The target is the RNA-binding protein Hfq from Lihuaxuella thermophila.

Target sequence: MKNLQSIFLNQLRTRRTLVTIYLMNGFQFRGVIVGFDTFTLTVQITGGKQQLIYKHAISTIIPAEPVSMGQEPGEG

Starting antibody Fv, with each chain numbered sequentially: VH: QVQLQESGPGLVKPSETLSLTCTVSGYSITSFSQWNWIRQPFGKGLEWMGYINNIGYTRFNPSLKNRVTISRDTSKNQFSLKLSSVTAADTAVYYCARQNASFRMDYWGQGTTVTVSS VL: DIQMTQSPSSLSASVGDRVTITCRASQDILPAVNWYQQKPGKAPKLLIYYAKYLQSGVPSRFSGSGSGTDYTFTISSLQPEDIATYFCQQTLGVVTTFGGGTKLEIK

In silico complex, binder last:
């Protein structure tokens, strides 16, 4: 069983890649994914604030730089 | 190729509303991008005024104290700026610019000078 | 809002010199910094994005570096056509802000 979402999200988290997150309602913001689980993301945004976002509210996640899909979710 | 062009009056009287339109060709304003207005007083730095994004949400610079409205006309592939209650301090070159999905302002209009004078 | 403090405000250098311009952000901007060149009477032109990547068609003498709050833009060997004002921009915040600019002249 392969989980491309987990690979994608973990690369963004471990590299601290800046992302733009588009919500289903059209709102957008930029931040760094600092954690995630099956249903949620925790994103650090401007001012050091964190937001928990439910994955079902997300339309698209656009990284500021390419993500390597060849690595497994890592230990660090 | 993507091109942006500002249009509107070059002279506006104090206390009136400055109104500008940006016409976009070669790219749909409904595609992933933010459509920005930026101004530059002569010999000075750039000030971001606000954007309208690909789905019509707007965000504005709070320093402009709610004087800014940005709207769009998707059928004409245009977006527009209104700045209310202008003073001489609003005299500047006004640019429209695309910020793409990678947050690069890669296409700019040529700029249009707006003078606020009685 | 995230403030961008750019220095120096003006700079005079000779052809062939290495030129360095800095921007300091009021908080960590997760290298969301772009650099622009603006020639007199023209719109800004993007040179560097995400602190270090060269925009397509931009000569390799232009480069960027930095992290956290401190960012540097470098011209490795100044050319006569590089006379311009240079600006940094932070793109992390919803309110994007520009540095005050550096007017570069050739002596």
């Amino acid at each position: 069983m392969k989980n491309l979402q987990s690979i994608f999200l973990n690369q963004l988290r471990t590299r601290r890649t800046l992302v733009t997150i588009y919500l289903m309602n059209g709102f957008q913001f930029r931040g760094v994914i600092v954690g995630f689980d099956t249903f949620t993301l925790t994103v650090q945004i401007t001012g050091g604030k964190q937001q928990l976002i439910y994955k079902h509210a997300i339309s698209t996640i656009i990284p500021a730089e390419p993500v390597s899909m060849g690595q497994e979710p890592g230990e660090g | 190729q993507v091109q942006l062009q500002e249009s509107g009056p070059g002279l506006v009287k104090p206390s009136e509303t400055l109104s500008l339109t940006c016409t976009v060709s070669g790219y749909s304003i409904t595609s992933f991008s933010q459509w920005n207005w930026i101004r530059q007083p002569f010999g000075k730095g750039l000030e971001w005024m606000g954007y309208i994004n690909n789905i019509g949400y707007t965000r504005f610079n709070p320093s402009l104290k709610n004087r800014v409205t940005i709207s769009r006309d998707t059928s004409k592939n245009q977006f527009s700026l209104k700045l209310s209650s202008v003073t001489a301090a609003d005299t500047a070159v006004y640019y429209c610019a695309r910020q793409n999905a990678s947050f690069r302002m890669d296409y700019w209009g040529q700029g249009t000078t707006v003078t606020v004078s009685s | 809002d995230i403030q961008m403090t750019q220095s120096p405000s003006s700079l005079s250098a000779s052809v062939g010199d290495r030129v360095t311009i800095t921007c300091r952000a009021s908080q960590d901007i997760l290298p969301a910094v772009n650099w622009y060149q603006q020639k007199p009477g023209k719109a800004p032109k993007l040179l560097i994005y995400y602190a270090k990547y060269l925009q397509s068609g931009v000569p390799s003498r232009f480069s960027g570096s930095g992290s956290g709050t401190d960012y540097t833009f470098t011209i490795s060997s100044l050319q006569p056509e590089d006379i311009a004002t240079y600006f940094c921009q932070q793109t992390l915040g919803v309110v994007t802000t520009f540095g005050g600019g550096t007017k570069l002249e050739i002596k």

Every structure and outcome here is a computer prediction, untested in the laboratory.

## Design 1

What happens with heavy Y57R and light L30P? The design ranks higher and becomes the parent. In CDR-H2, heavy Y57 lay against target G26 and F27, and arginine keeps only F27. In CDR-L1, proline gives up leucine's contact with target L18. The pose shifts: heavy Q34 and N54 gain hydrogen bonds to target R30 and the G26 backbone, while light T91 loses its bonds to R30. The benefit may come from this resettling, since both edited residues lose contacts.

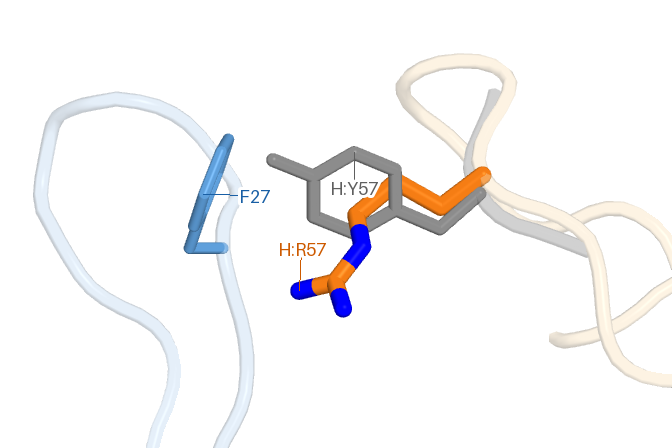
Heavy Y57R beside target F27, with the old binder laid onto the new pose, the old side chain gray, the new one orange and target residues blue. Dashes in these pictures mark polar contacts in a single prediction; the text follows the consensus of the predictions, so the two can differ.

## Design 2

How does heavy N54R/R57V/Q99W with light Y50F compare? It is a poorer predicted binder, so the parent stays. Heavy R54 trades the bond to the target G26 backbone for packing on Y22. Heavy V57 still meets target F27, and heavy W99, like the glutamine, only grazes R30. In CDR-L2, light F50 keeps target A64 and E65 but loses L18. The lost bond and the thinner packing could both contribute.

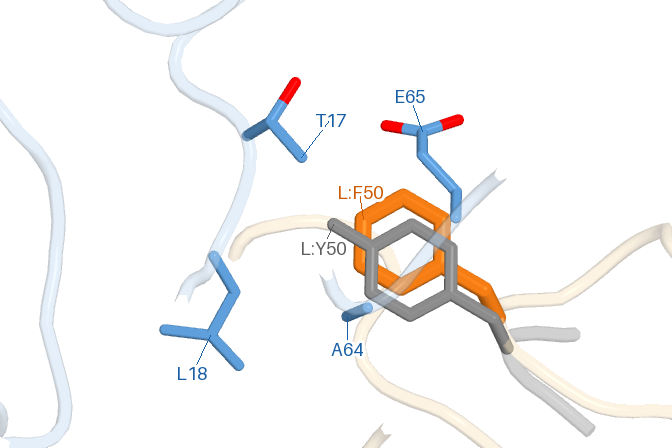
Light Y50F with target T17, L18, A64 and E65.

## Design 3

What does heavy F32L/S33V/N100D/F103Y do? It is predicted to weaken binding and is dropped. In CDR-H3, heavy F103 covered target L18, V19, R30 and A64. In a shifted pose, tyrosine keeps R30, meets T20 and hydrogen-bonds to Q28, but leaves the nonpolar trio. Heavy L32 keeps target Y22 and loses T60, while heavy V33 and D100 make no lasting contact. The new polar contacts may not repay the lost packing.

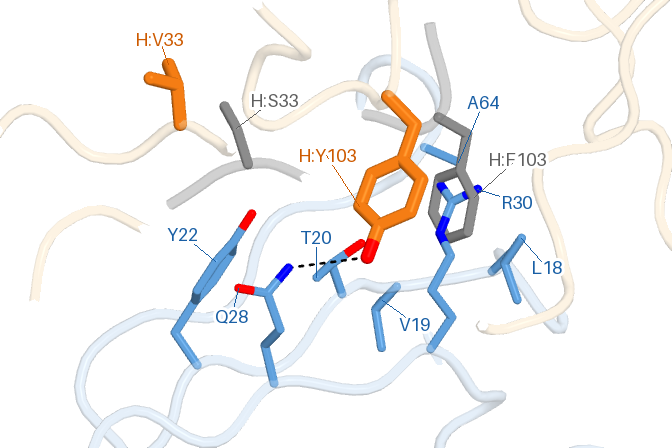
Heavy F103Y/S33V with target L18, V19, T20, Y22, Q28, R30 and A64.

## Design 4

How does heavy F32Y with light Y50K fare? It ranks far lower, and the parent stands. In the parent, heavy F32 of CDR-H1 rests on target Y22 and T60, and light Y50 spans target L18, A64 and E65. The variant has no reliable pose, so its contacts are unknown. Lysine might seem suited to the acidic E65, but it lacks the broad ring that probably serves this surface.

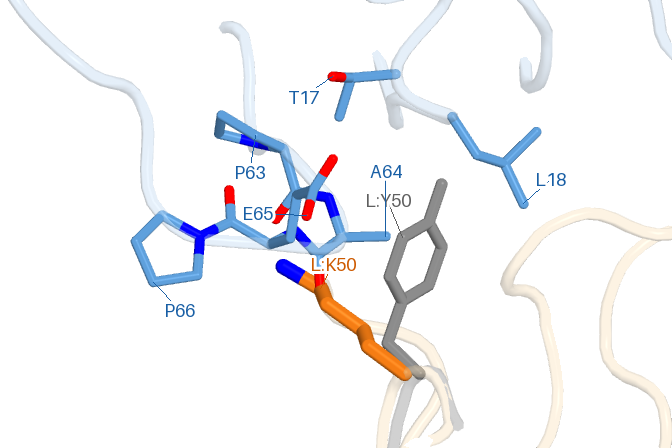
Light Y50K laid onto the parent's pose, near target L18, A64 and E65.

## Design 5

What comes of heavy I55M/F103E? The design is inferior by the score and is set aside. Glutamate forms a salt bridge with target R30 and a hydrogen bond to T20, but gives up phenylalanine's packing on L18, V19 and A64. Heavy M55 keeps target G26 and loses F27, and heavy Q34 loses its bond to R30. A well-matched charge apparently does not make up for these losses.

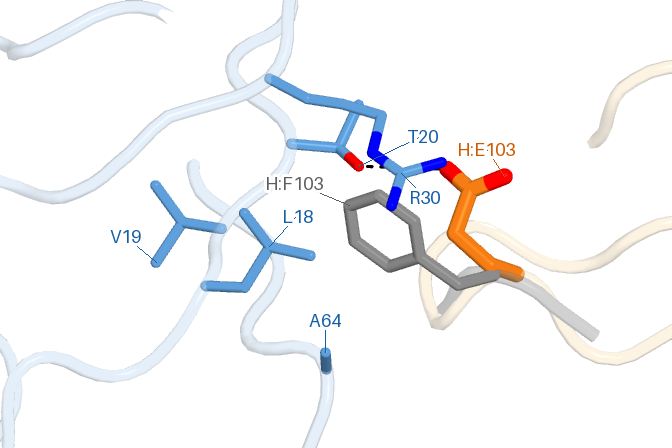
Heavy F103E with target L18, V19, T20, R30 and A64.

## Design 6

What about heavy F32I/Q34R/A101T with light Y53E? These edits are predicted to diminish binding sharply, and none is kept. No dependable pose emerges. In the parent, heavy F32 and A101 both touch target Y22, heavy Q34 bonds to target R30, and light Y53 bonds to target E65. The edits would put arginine beside arginine and glutamate beside glutamate, so repulsion is a plausible cause, though it is not isolated.

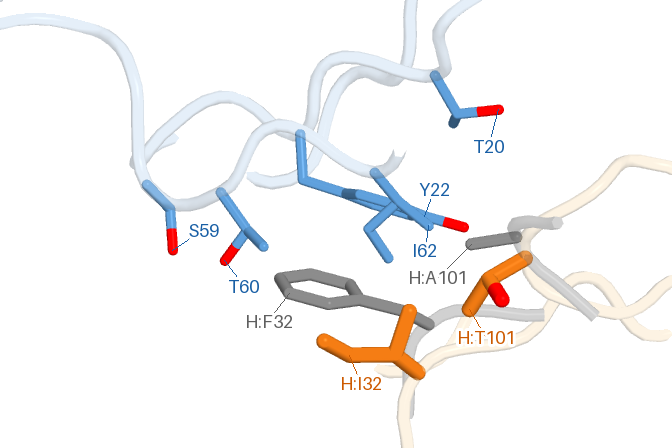
Heavy A101T/F32I near target T20, Y22, T60 and I62.

## Design 7

What is the effect of light P31R/L92A? The design ranks about level with the parent, which stays. Light P31 had no stable contact, whereas arginine bonds to the backbone of target R15 and R16 and forms a salt bridge with E65. In CDR-L3, light A92 exchanges leucine's packing on target L18 and T46 for a backbone bond to T46. Heavy N54 also loses its bond to target G26, so gains and losses may cancel.

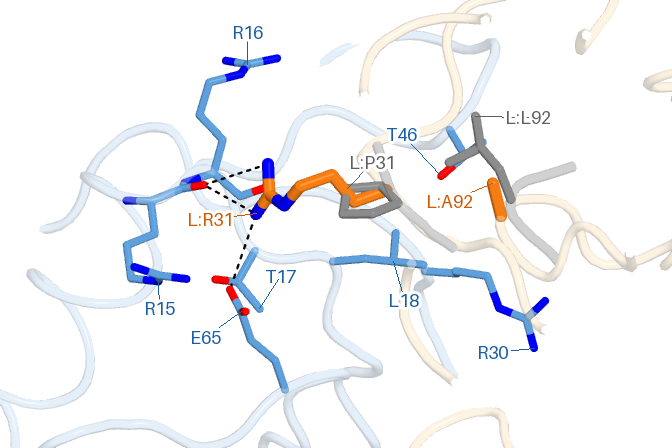
Light L92A/P31R with target R15, R16, L18, T46 and E65.

## Design 8

Where does heavy F32Y/A101N/F103T with light Y49W rank? It ranks lower and goes no further. Heavy N101 loses alanine's backbone bond to target T20 but adds a bond to Y22. Heavy T103 keeps only target R30 from phenylalanine's patch, and heavy Y32 keeps Y22 without T60. Light W49, in the framework, merely brushes the target. Reduced nonpolar coverage is again a possible cost.

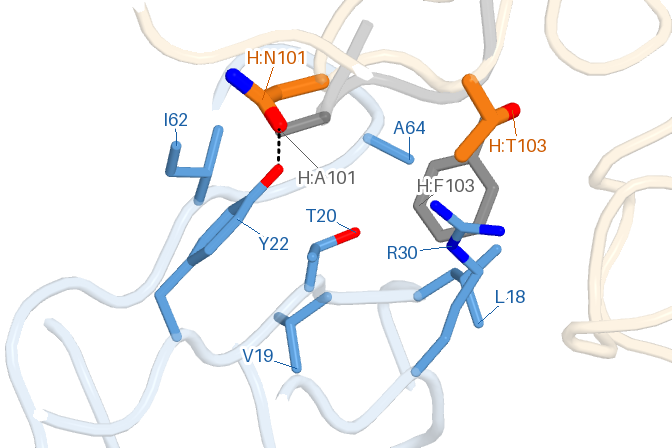
Heavy A101N/F103T with target L18, V19, T20, Y22, R30, I62 and A64.

## Design 9

What follows from heavy F32N/N54K? Predicted binding is essentially unchanged, and the parent is retained. Heavy N32 still touches target Y22, though not T60. Heavy K54 swaps the bond to the target G26 backbone for packing on Y22. This suggests that neither the ring at heavy 32 nor that bond is indispensable.

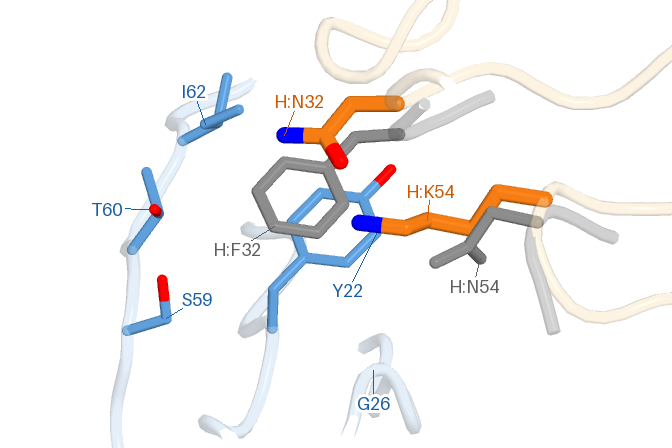
Heavy F32N/N54K with target Y22, G26, T60 and I62.

## Design 10

How does heavy Q99L/A101T perform? It is a poorer predicted binder and is discarded. Heavy 99 stays at the fringe of target R30. Heavy T101 keeps target I62 but loses alanine's contact with Y22 and backbone bond to T20. Heavy S102 and Q34 also lose bonds, to target P63 and R30. Threonine branches close to the backbone, which may disturb how CDR-H3 sits.

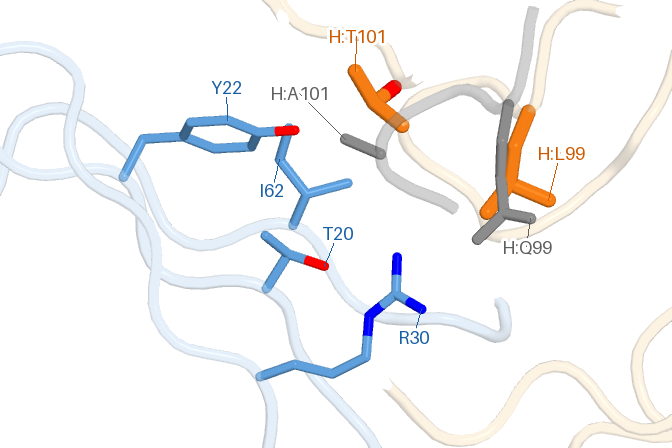
Heavy A101T/Q99L with target T20, Y22, R30 and I62.

## Design 11

What does heavy A101L with light P31R bring? The design is superior by the score and becomes the parent. The pose shifts, and heavy L101 packs against target Y22 and bonds to it through the backbone, leaving T20 and I62. Heavy R57 and N53 gain bonds to the backbone of target N25 and G26. Light R31, like the proline before it, has no consistent contact here. Leucine may help reseat the heavy chain, but the two edits cannot be separated.

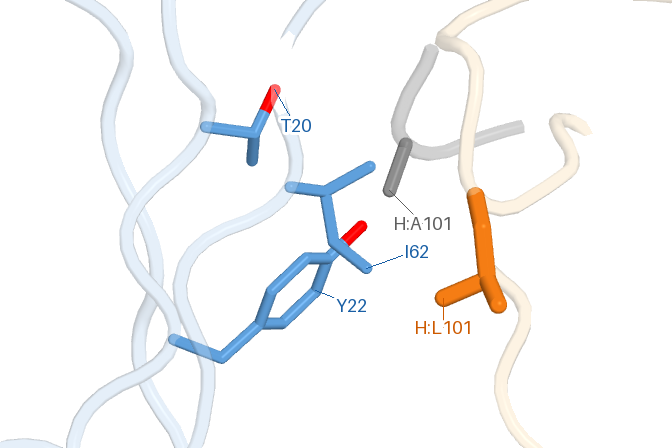
Heavy A101L with target T20, Y22 and I62.

## Design 12

What happens under heavy R57M and light A32K/Y50T/L92P? The design ranks much lower, with no trustworthy pose, so the parent remains. Methionine cannot supply arginine's side-chain hydrogen bonds near target N25. Light T50 removes the ring over target L18, A64 and E65, light K32 brings positive charge near target R30, and light P92 constrains a loop touching target R30 and T46. Any of these could be responsible.

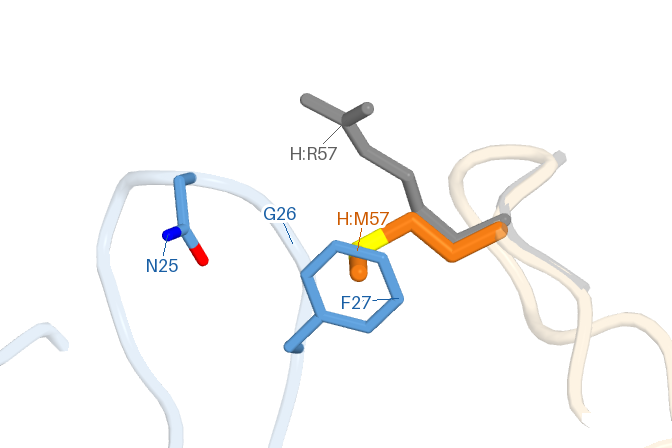
Heavy R57M laid onto the parent's pose, beside target N25, G26 and F27.

## Design 13

How does heavy S102T/F103L with light L92A/V94L turn out? It is predicted to boost binding greatly and is the new parent. Heavy T102 packs against target A64, where serine only skimmed R30. Heavy L103 keeps target R30 and releases T20 and Q28. Light L94 reaches target Q28 and R30, which valine did not, and heavy Q34 now bonds to both. Light A92 replaces packing on target R30 and T46 with a backbone bond to T46. A smaller residue at heavy 103 may make room for its neighbours, though the credit belongs to the set.

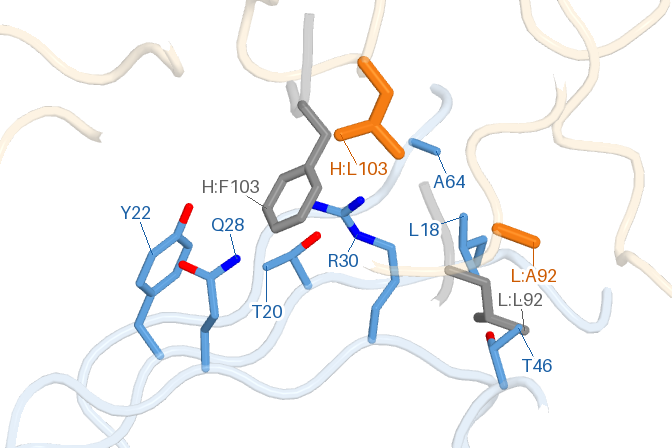
Heavy F103L and light L92A with target T20, Q28, R30 and T46.

## Design 14

What results from heavy Q34K/N53F/R57H with light R31L? It is far inferior by the score and is not kept. No pose can be assigned with confidence. In the parent, all four residues make hydrogen bonds: heavy Q34 to target Q28 and R30, heavy N53 to Q28, heavy R57 to the N25 and G26 backbone, and light R31 to the R15 and R16 backbone. Light R31 also pairs with target E65. Disrupting this network while placing lysine near target R30 probably costs too much.

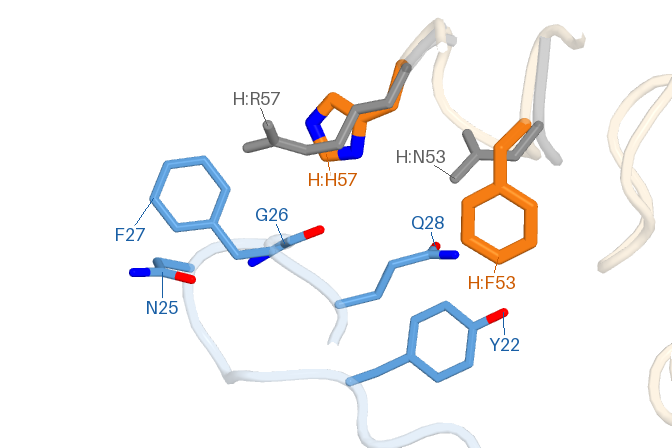
Heavy R57H/N53F laid onto the parent's pose, near target N25, G26, F27 and Q28.

## Design 15

How do heavy N53K/L101Y and light R31Y/Y50H fare together? They make a much poorer predicted binder, and the parent stays. Light Y31 loses arginine's backbone bonds and salt bridge with target E65. Light H50 bonds to E65 but loses tyrosine's packing and backbone bond at target L18. Heavy K53 trades a bond to target Q28 for one to the G26 backbone, while heavy Y101 still meets I62. The light chain's looser hold on target R15, R16 and L18 is a likely contributor.

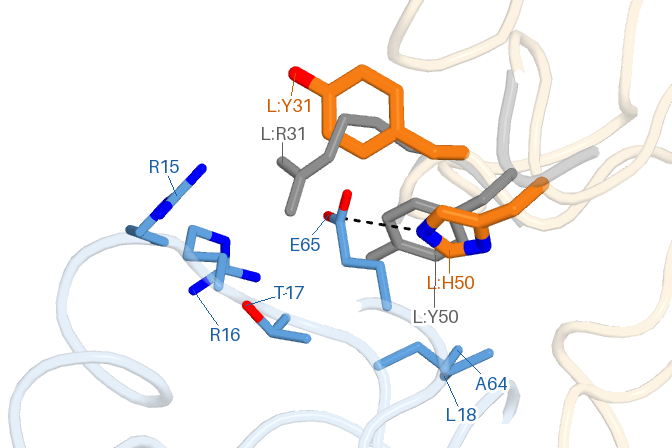
Light Y50H/R31Y with target R15, R16, L18, A64 and E65.

## Design 16

What do heavy Q34Y and light P30Y/T91V/G93S do? They are predicted to strengthen binding and are carried forward. Heavy Y34 keeps glutamine's bonds to target Q28 and R30, adds one to Y22 and packs against Q28. Light Y30 covers target L18 and V32, as proline does in the parent, and light A32 and A92 gain contact with L18. Light V91 remains peripheral, and light S93 loses glycine's backbone bond to target R30. Heavy N53 and light D28 also lose polar contacts. Tyrosine's mix of ring and hydroxyl at heavy 34 plausibly helps, although it is not tested alone.

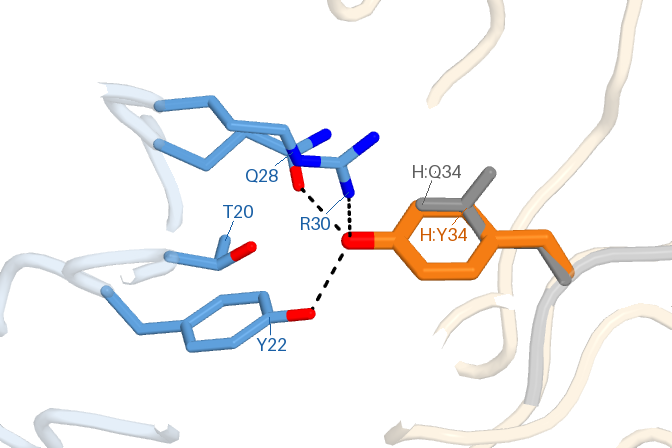
Heavy Q34Y with target T20, Y22, Q28 and R30.

## What Hfq wants from a binder

Design 16 is the best overall, ranking far above the start with a confidently predicted interface. It carries heavy Q34Y/Y57R/A101L/S102T/F103L and light L30Y/P31R/T91V/L92A/G93S/V94L.

Its sequence: VH: QVQLQESGPGLVKPSETLSLTCTVSGYSITSFSYWNWIRQPFGKGLEWMGYINNIGRTRFNPSLKNRVTISRDTSKNQFSLKLSSVTAADTAVYYCARQNLTLRMDYWGQGTTVTVSS VL: DIQMTQSPSSLSASVGDRVTITCRASQDIYRAVNWYQQKPGKAPKLLIYYAKYLQSGVPSRFSGSGSGTDYTFTISSLQPEDIATYFCQQVASLVTTFGGGTKLEIK

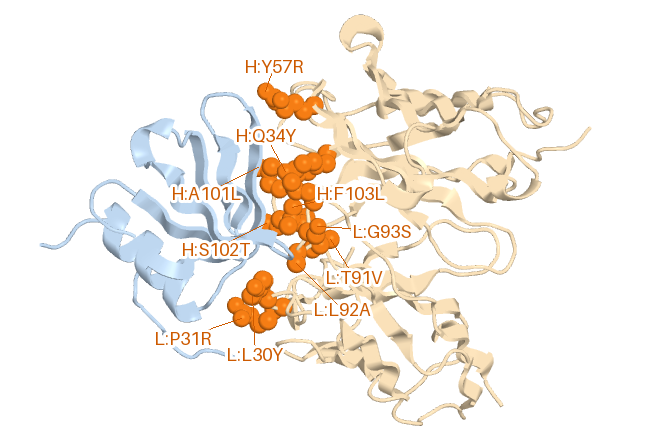
The whole final complex, with the target pale blue, the binder pale orange and side chains that differ from the start as orange spheres.

Because the edits come in groups, each preference is an inference. Around target Y22, Q28 and R30, the predictions favor a neutral hydrogen-bonding residue at heavy 34, especially tyrosine, with leucines at heavy 103 and light 94 against R30. They favor arginine at heavy 57 for the target N25 and G26 backbone, and leucine and threonine at heavy 101 and 102 for target I62 and A64.

On the light chain, they favor surrounding the nonpolar target L18 with tyrosines at 30 and 50 and alanines at 32 and 92. Light R31 and Y53 supply polar partners for target E65.

The predictions argue against positive charge at heavy 34, negative charge at light 53, polar replacements at heavy 103 and any tested substitute for light Y50. A new salt bridge or hydrogen bond is not enough to raise the ranking, particularly when packing is lost in exchange.